# Mutations in a nanobody against a Burkholderia ubonensis DUF4430 protein

The target was a DUF4430 domain-containing protein from Burkholderia ubonensis.

Target sequence: MTTVFDLLTADGMSPALNPQWQGSGASLFITAVGGVEANQGGNGYWWVYFVNGQMPDVACAVYTLQPGDSVAWDYKHYSSGLKQAVHPPLV

Starting nanobody, numbered sequentially rather than by an antibody scheme: QVQLAESGGGLVQPGGSLRLSCSASGGYTLIIIMGWYRQAPGKQRELVASILIVGKGITNYADSVKGRFTISRDNVEKRVYLEMNNLKPEDTAVYYCNAESFLREYWGQGTQVTVSS

Predicted starting complex, target first:
């Protein structure tokens, strides 16, 4: 079974990606891709991934891919409007 | 589904100390930040302290608790602690653990802290 993390770190991926991470399993956090550091200097930008255009809420090391899944990584700002747009109302 | 479990509340005299603990369990959600809010009767819920669980452990404190409270983390166990020293009657409140993923916010059920002589 192949995870999103397995895909990112696969031998066939471009060496320029050079992903860096901390932790393992459900706590695995990507700290850099392409030399660009997550939350560099507290800037609020993080490396996140999407599967079939949807952003999962789990670490990439525990997301198991299905045949035909499309994965993308992006460097996105966490706090500006994102939580408001995707957070369901409390009640 | 992330579940937050608080412990460590209670009744103490002014000047006393308490240590709150909160653990996150239930599922594979990647938690980014955890912290503590409090709400006294008739008042709005306010941030007490927060700490980043990922990357560097950057902390924030409400001015009213700075120097008296310390938040810390155990990333392996997905646990945070709030050490509360030199407690004052105005610290009396229900303290809620809070955790955030990139997509969701989670709350504990709260633990009562009462500071009274």
């Amino acid at each position: 079974m192949t995870t999103v993390f397995d895909l990112l770190t696969a031998d066939g991926m471009s060496p320029a990606l050079n992903p860096q991470w901390q932790g393992s399993g459900a706590s695995l956090f990507i700290t850099a891709v392409g030399g660009v550091e997550a939350n560099q200097g507290g800037n609020g930008y993080w490396w996140v991934y999407f599967v079939n255009g949807q952003m999962p809420d789990v670490a990439c090391a525990v997301y198991t891919l299905q045949p035909g899944d499309s994965v993308a990584w992006d460097y996105k700002h966490y706090s500006s409007g994102l939580k408001q747009a995707v957070h369901p109302p409390l009640v | 589904q992330v579940q937050l479990a608080e412990s460590g509340g209670g009744l103490v005299q002014p000047g006393g100390s308490l240590r709150l603990s909160c653990s996150a369990s239930g599922g594979y959600t990647l938690i980014i930040i955890m912290g503590w809010y409090r709400q006294a009767p008739g008042k709005q819920r306010e941030l007490v302290a927060s700490i980043l669980i990922v990357g560097k452990g950057i902390t924030n404190y409400a001015d009213s608790v700075k120097g008296r409270f310390t938040i810390s983390r155990d990333n392996v166990e997905k646990r945070v602690y709030l050490e509360m020293n030199n407690l004052k009657p105005e610290d009396t409140a229900v303290y809620y653990c809070n955790a955030e993923s990139f997509l969701r916010e989670y709350w504990g059920q709260g633990t009562q802290v009462t500071v009274s002589s």

No experiment underlies the structures or binding outcomes below; all are computed predictions.

## 1. Ser101 to Lys

Mutating Ser101 to Lys in CDR3 left the nanobody a weaker predicted binder than the working design, initially the starting sequence. The serine had hydrogen-bonded to target Asp57, whereas the mutant could not be placed reliably on the target. Lysine can pair with aspartate, but may have been too long for this spot.

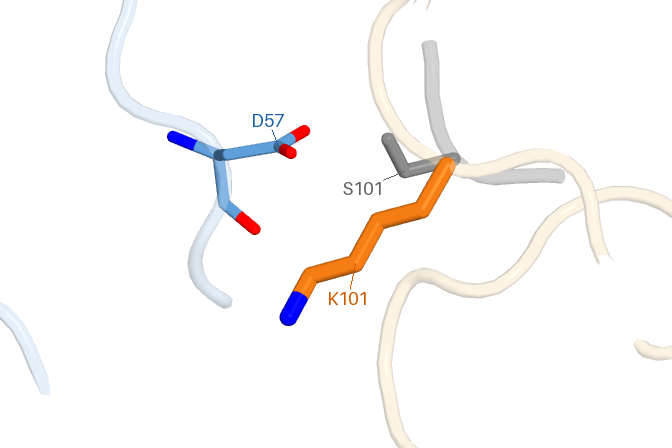
Ser101 to Lys near target Asp57, overlaid on the earlier design's pose, with the old side chain gray, the new one orange and target residues blue. These views use one predicted model apiece and draw its polar contacts as dashes; some don't hold up in repeat predictions, and the text doesn't count them.

## 2. Ile32 to Tyr

According to the structural model, Ile32 to Tyr in CDR1 decreased binding. The isoleucine had made no consistent contact with the target, and the mutant's binding position was uncertain. The larger ring may have crowded the interface or disturbed the loop.

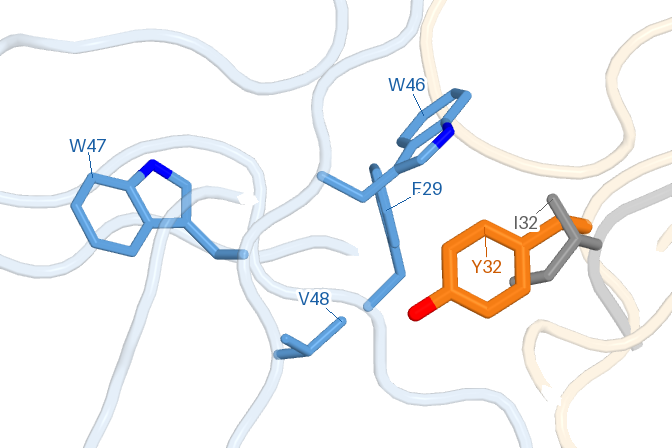
Ile32 to Tyr, with target Phe29, Trp46, Trp47 and Val48.

## 3. Phe102 to Ile

With Phe102 mutated to Ile, the nanobody was predicted to be an inferior binder. This CDR3 ring had rested against target Trp46, Val48, Met55 and Tyr78, and no dependable complex emerged without it. Isoleucine is also hydrophobic, so this patch probably needed the size and flat shape of phenylalanine as well.

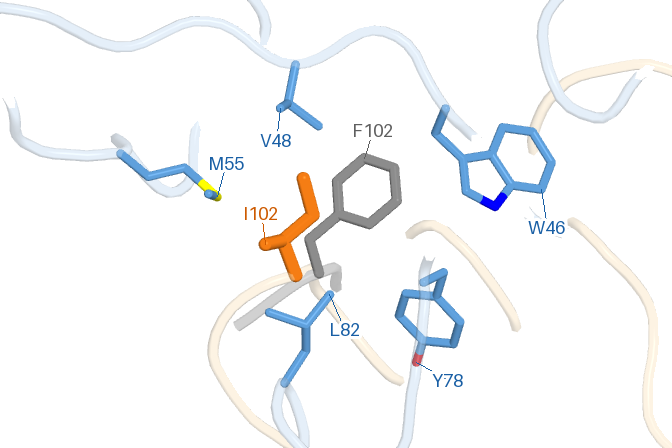
Phe102 to Ile, with target Trp46, Val48, Met55, Tyr78 and Leu82.

## 4. Tyr106 to Ala

The Tyr106 to Ala mutant was expected to bind more loosely than the working design. The tyrosine, at the end of CDR3, had only grazed target Asp57, yet the mutant had no well-defined placement. So slight a contact did not explain the loss; the ring may instead have supported the loop.

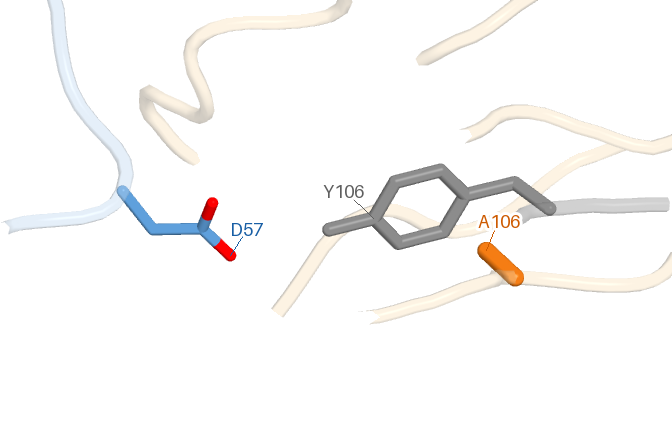
Tyr106 to Ala, with target Asp57.

## 5. Leu103 to Ile

In the presence of Leu103 to Ile, modelled binding appeared essentially unaffected. Both side chains lay against target Met55 and Asp57, suggesting that this CDR3 position tolerated a change in branching at the same size. The working design kept leucine.

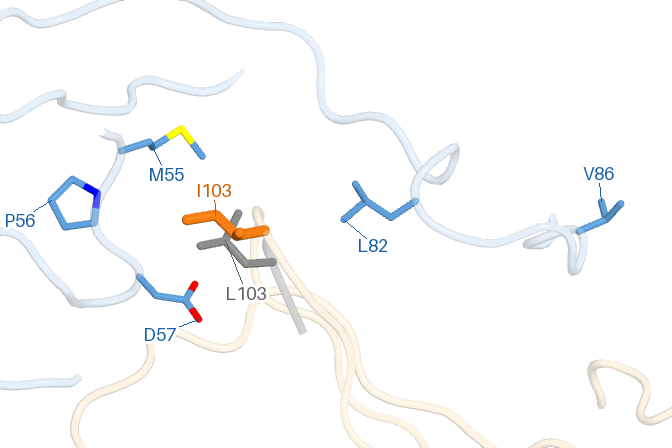
Leu103 to Ile, with target Met55, Pro56, Asp57, Leu82 and Val86.

## 6. Glu100 to Asp

After Glu100 to Asp in CDR3, the nanobody showed a loss in predicted affinity. The glutamate had formed a hydrogen bond to target Tyr78 and a salt bridge with target Lys83, while the mutant could not be positioned with certainty. Aspartate keeps the charge but is one carbon shorter, so reach probably mattered.

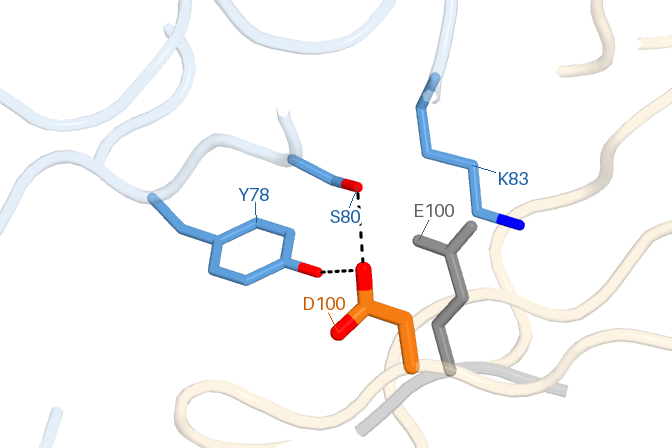
Glu100 to Asp, with target Tyr78, Ser80 and Lys83.

## 7. Arg104 to Ser

Mutating Arg104 to Ser in CDR3 made the nanobody a stronger predicted binder. The arginine had only brushed target Asp57 and Val86. Serine hydrogen-bonded to Asp57, and the backbone of binder Leu103 gained a hydrogen bond to the same residue. A small polar side chain apparently let the loop settle against the aspartate better than a long cationic one. This mutant became the working design.

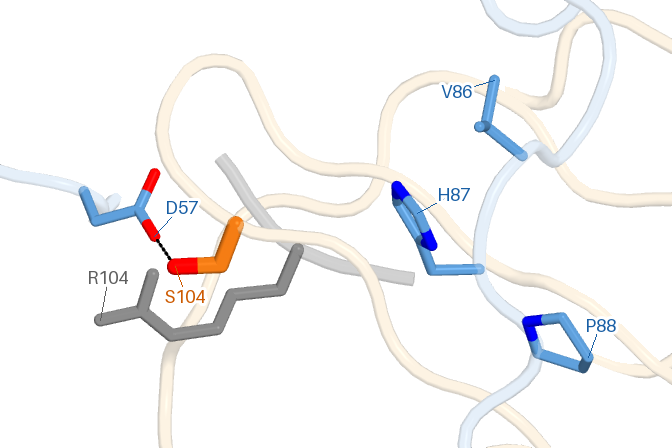
Arg104 to Ser, with target Asp57, Val86, His87 and Pro88.

## 8. Thr29 to His

According to the structural model, Thr29 to His in CDR1 sharply decreased binding. The threonine had made marginal contact with target Asp57 and Val58, and the mutant yielded no trustworthy complex. An imidazole ring may have been too bulky here, although the contacts alone did not account for so large a drop.

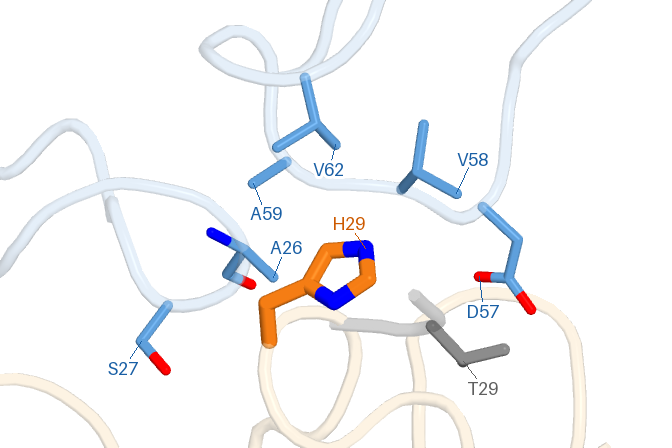
Thr29 to His, overlaid on the earlier design's pose, with target Ala26, Ser27, Asp57, Val58, Ala59 and Val62.

## 9. Phe102 to His

With Phe102 mutated to His, the nanobody was predicted to be a far inferior binder. No reliable arrangement replaced the phenylalanine's contacts with target Trp46, Val48, Met55 and Tyr78. Histidine is flat but smaller and more polar. Together with the isoleucine mutant, this suggested that the patch preferred a side chain both aromatic and nonpolar.

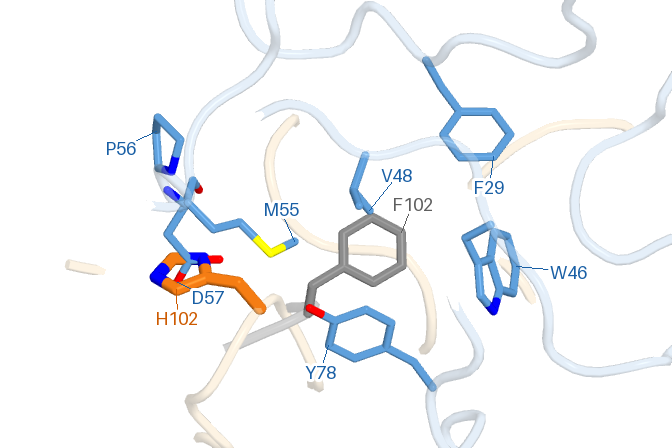
Phe102 to His, overlaid on the earlier design's pose, with target residues including Trp46, Val48, Met55 and Tyr78.

## 10. Tyr28 to Asn

The Tyr28 to Asn mutant was expected to bind much more tightly than the working design. In CDR1, the tyrosine had leaned on target Val58, whereas asparagine only skimmed Ala26, Asp57, Val58, Ala59 and Val62.

The gains lay elsewhere. Binder Ile33 and framework Leu47 came to rest against target Leu82, and framework Tyr37 hydrogen-bonded to the backbone of target Gly81, although binder Leu103 lost its backbone bond to Asp57. Removing the bulky ring may have let the nanobody seat better against the target's short helix. The mutation joined Ser104 in the working design.

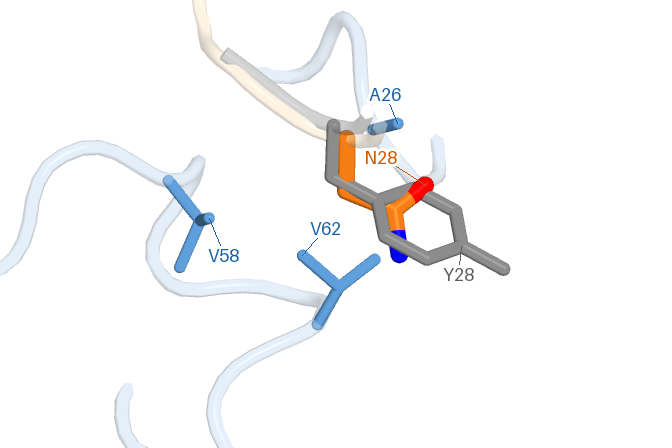
Tyr28 to Asn, with target Ala26, Val58 and Val62.

## 11. Leu52 to Asp

In the presence of Leu52 to Asp in CDR2, modelled binding appeared enhanced. The leucine had contacted target Trp46; aspartate instead formed a hydrogen bond to target Asn39 and a salt bridge with target Lys83.

Binder Ile32 moved from Trp46 to Tyr78, and the backbone of binder Ile58 gained a hydrogen bond to Lys83. Binder Ile33 lost its contact with Ser80, as did Leu47 with Lys83. The new polar pairings probably outweighed the lost packing, and the mutation was carried forward.

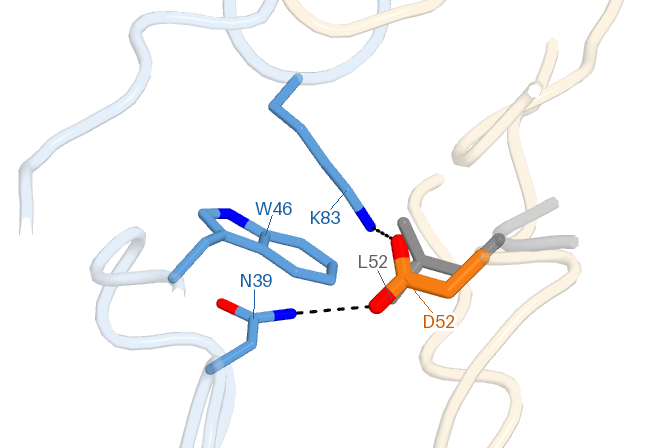
Leu52 to Asp, with target Asn39, Trp46 and Lys83.

## 12. Glu100 to Leu

After Glu100 to Leu, the nanobody showed a large loss in predicted affinity. By this stage, the glutamate was hydrogen-bonded to target Tyr78 and Ser80 and to the backbone of Gly81 and Leu82, and also lay against Ser80 and Leu82. Leucine kept only a packing contact with Tyr78, and the nanobody shifted.

Binder Ile32 and Ile33 left Tyr78, Leu82 and Lys83 for Trp46, while binder Leu103 met Gly81. Given the aspartate result, the position seemed to need both the carboxylate and the length to deliver it to the start of the helix.

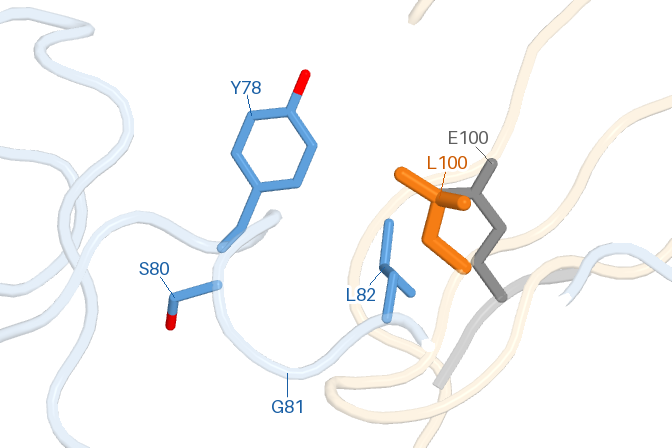
Glu100 to Leu, with target Tyr78, Ser80, Gly81 and Leu82.

## 13. Thr29 to His

Mutating Thr29 to His, this time alongside Asn28 and Asp52, left the nanobody a weaker predicted binder. Threonine had made only glancing contact with target Asp57 and Val58, whereas histidine lay against Asp57 and hydrogen-bonded to it. The contacts therefore did not explain the loss. Histidine had fared poorly in both backgrounds, possibly because its bulk strained CDR1.

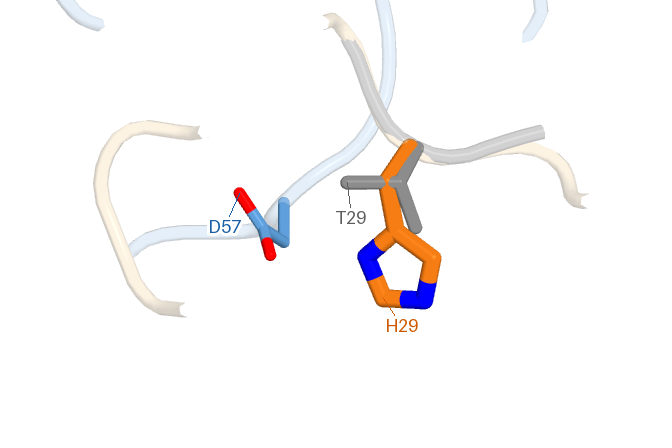
Thr29 to His, with target Asp57.

## 14. Tyr106 to His

According to the structural model, Tyr106 to His left binding about the same. The faint contact with target Asp57 disappeared, and binder Ala62 gained one with target Val86. A ring at this position may have sufficed to support CDR3, although alanine had been tested in an earlier background. The working design kept tyrosine.

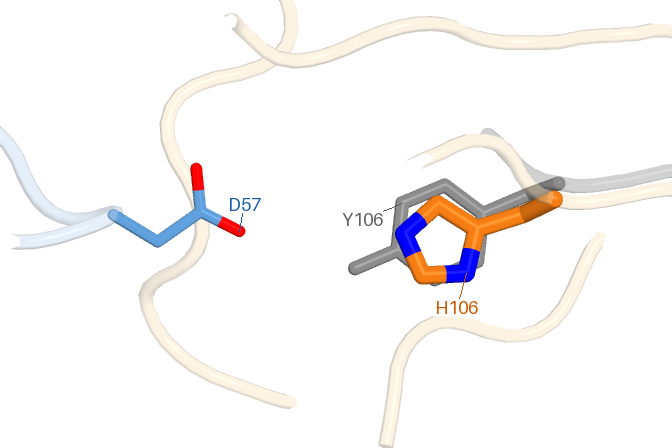
Tyr106 to His, with target Asp57.

## 15. Glu105 to Leu

With Glu105 mutated to Leu in CDR3, the nanobody was predicted to be an inferior binder. The glutamate had no persistent target contact in the working design. Leucine touched target Gly81 and formed a backbone-to-backbone hydrogen bond with target Val86, but the nanobody moved.

Although binder Ile32 gained Trp46, Ile33 lost Leu82 and Lys83, and Tyr37 lost its bond to the Gly81 backbone. The new contacts apparently came at the cost of a more valuable hold on the helix.

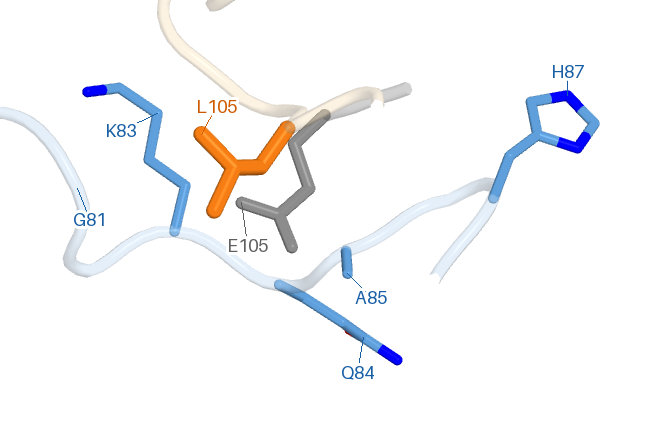
Glu105 to Leu, with target Gly81, Lys83, Gln84, Ala85 and His87.

## 16. Ser104 to Thr

The Ser104 to Thr mutant was expected to bind more loosely than the working design. Threonine preserved the hydrogen bond to target Asp57, but in CDR2, Ser50 lost its bond to the backbone of target Leu82 and the Ile58 backbone lost its bond to target Lys83. The extra methyl group may have nudged the nanobody enough to loosen these distant contacts.

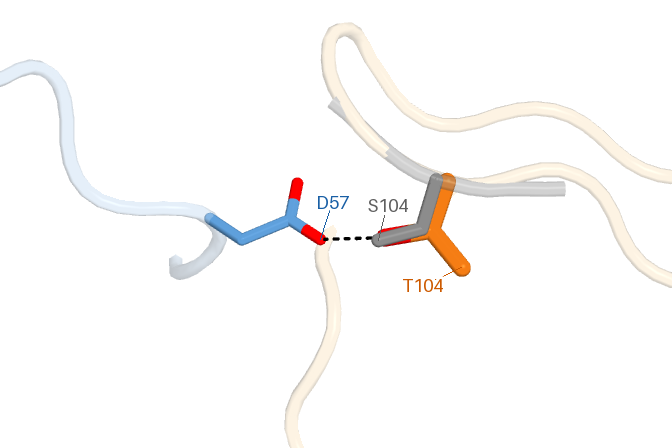
Ser104 to Thr, with target Asp57.

## The final design and the target's preferences

The best design combined Tyr28 to Asn, Leu52 to Asp and Arg104 to Ser. It was predicted to bind far better than the starting nanobody, with a confidently modelled interface.

Final sequence: QVQLAESGGGLVQPGGSLRLSCSASGGNTLIIIMGWYRQAPGKQRELVASIDIVGKGITNYADSVKGRFTISRDNVEKRVYLEMNNLKPEDTAVYYCNAESFLSEYWGQGTQVTVSS

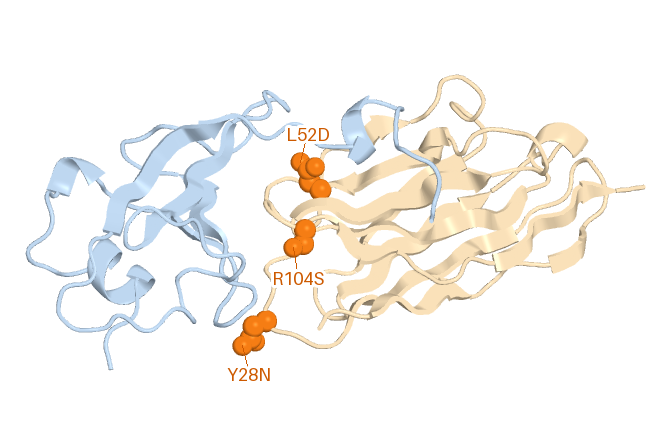
The whole final complex, with the target pale blue, the nanobody pale orange and the side chains differing from the start shown as orange spheres.

The predictions favored a nonpolar aromatic ring at binder position 102, against target Trp46, Val48, Met55 and Tyr78. They also favored the small hydroxyl side chains of binder Ser101 and Ser104 at target Asp57, with leucine or isoleucine at position 103. Binder Leu30 added a backbone bond to Asp57, and Val54 covered target Phe29 and Trp46, though neither was varied.

At the target's short helix, the predictions favored two acidic binder residues: Glu100, long enough to reach Tyr78, Ser80 and the Gly81 and Leu82 backbone, and Asp52, paired with Lys83 and nearby Asn39. Binder Ile33, Tyr37, Leu47 and Ser50 surrounded target Leu82, an arrangement apparently helped by asparagine in place of tyrosine at position 28.

The predictions disfavored the bulkier residues tried at binder positions 29, 32, 101 and 104, a shorter or nonpolar residue at 100, isoleucine or histidine at 102, leucine at 105 and alanine at 106. A new local contact was not enough to improve predicted binding, particularly when it cost the nanobody its hold on target Gly81 to Lys83.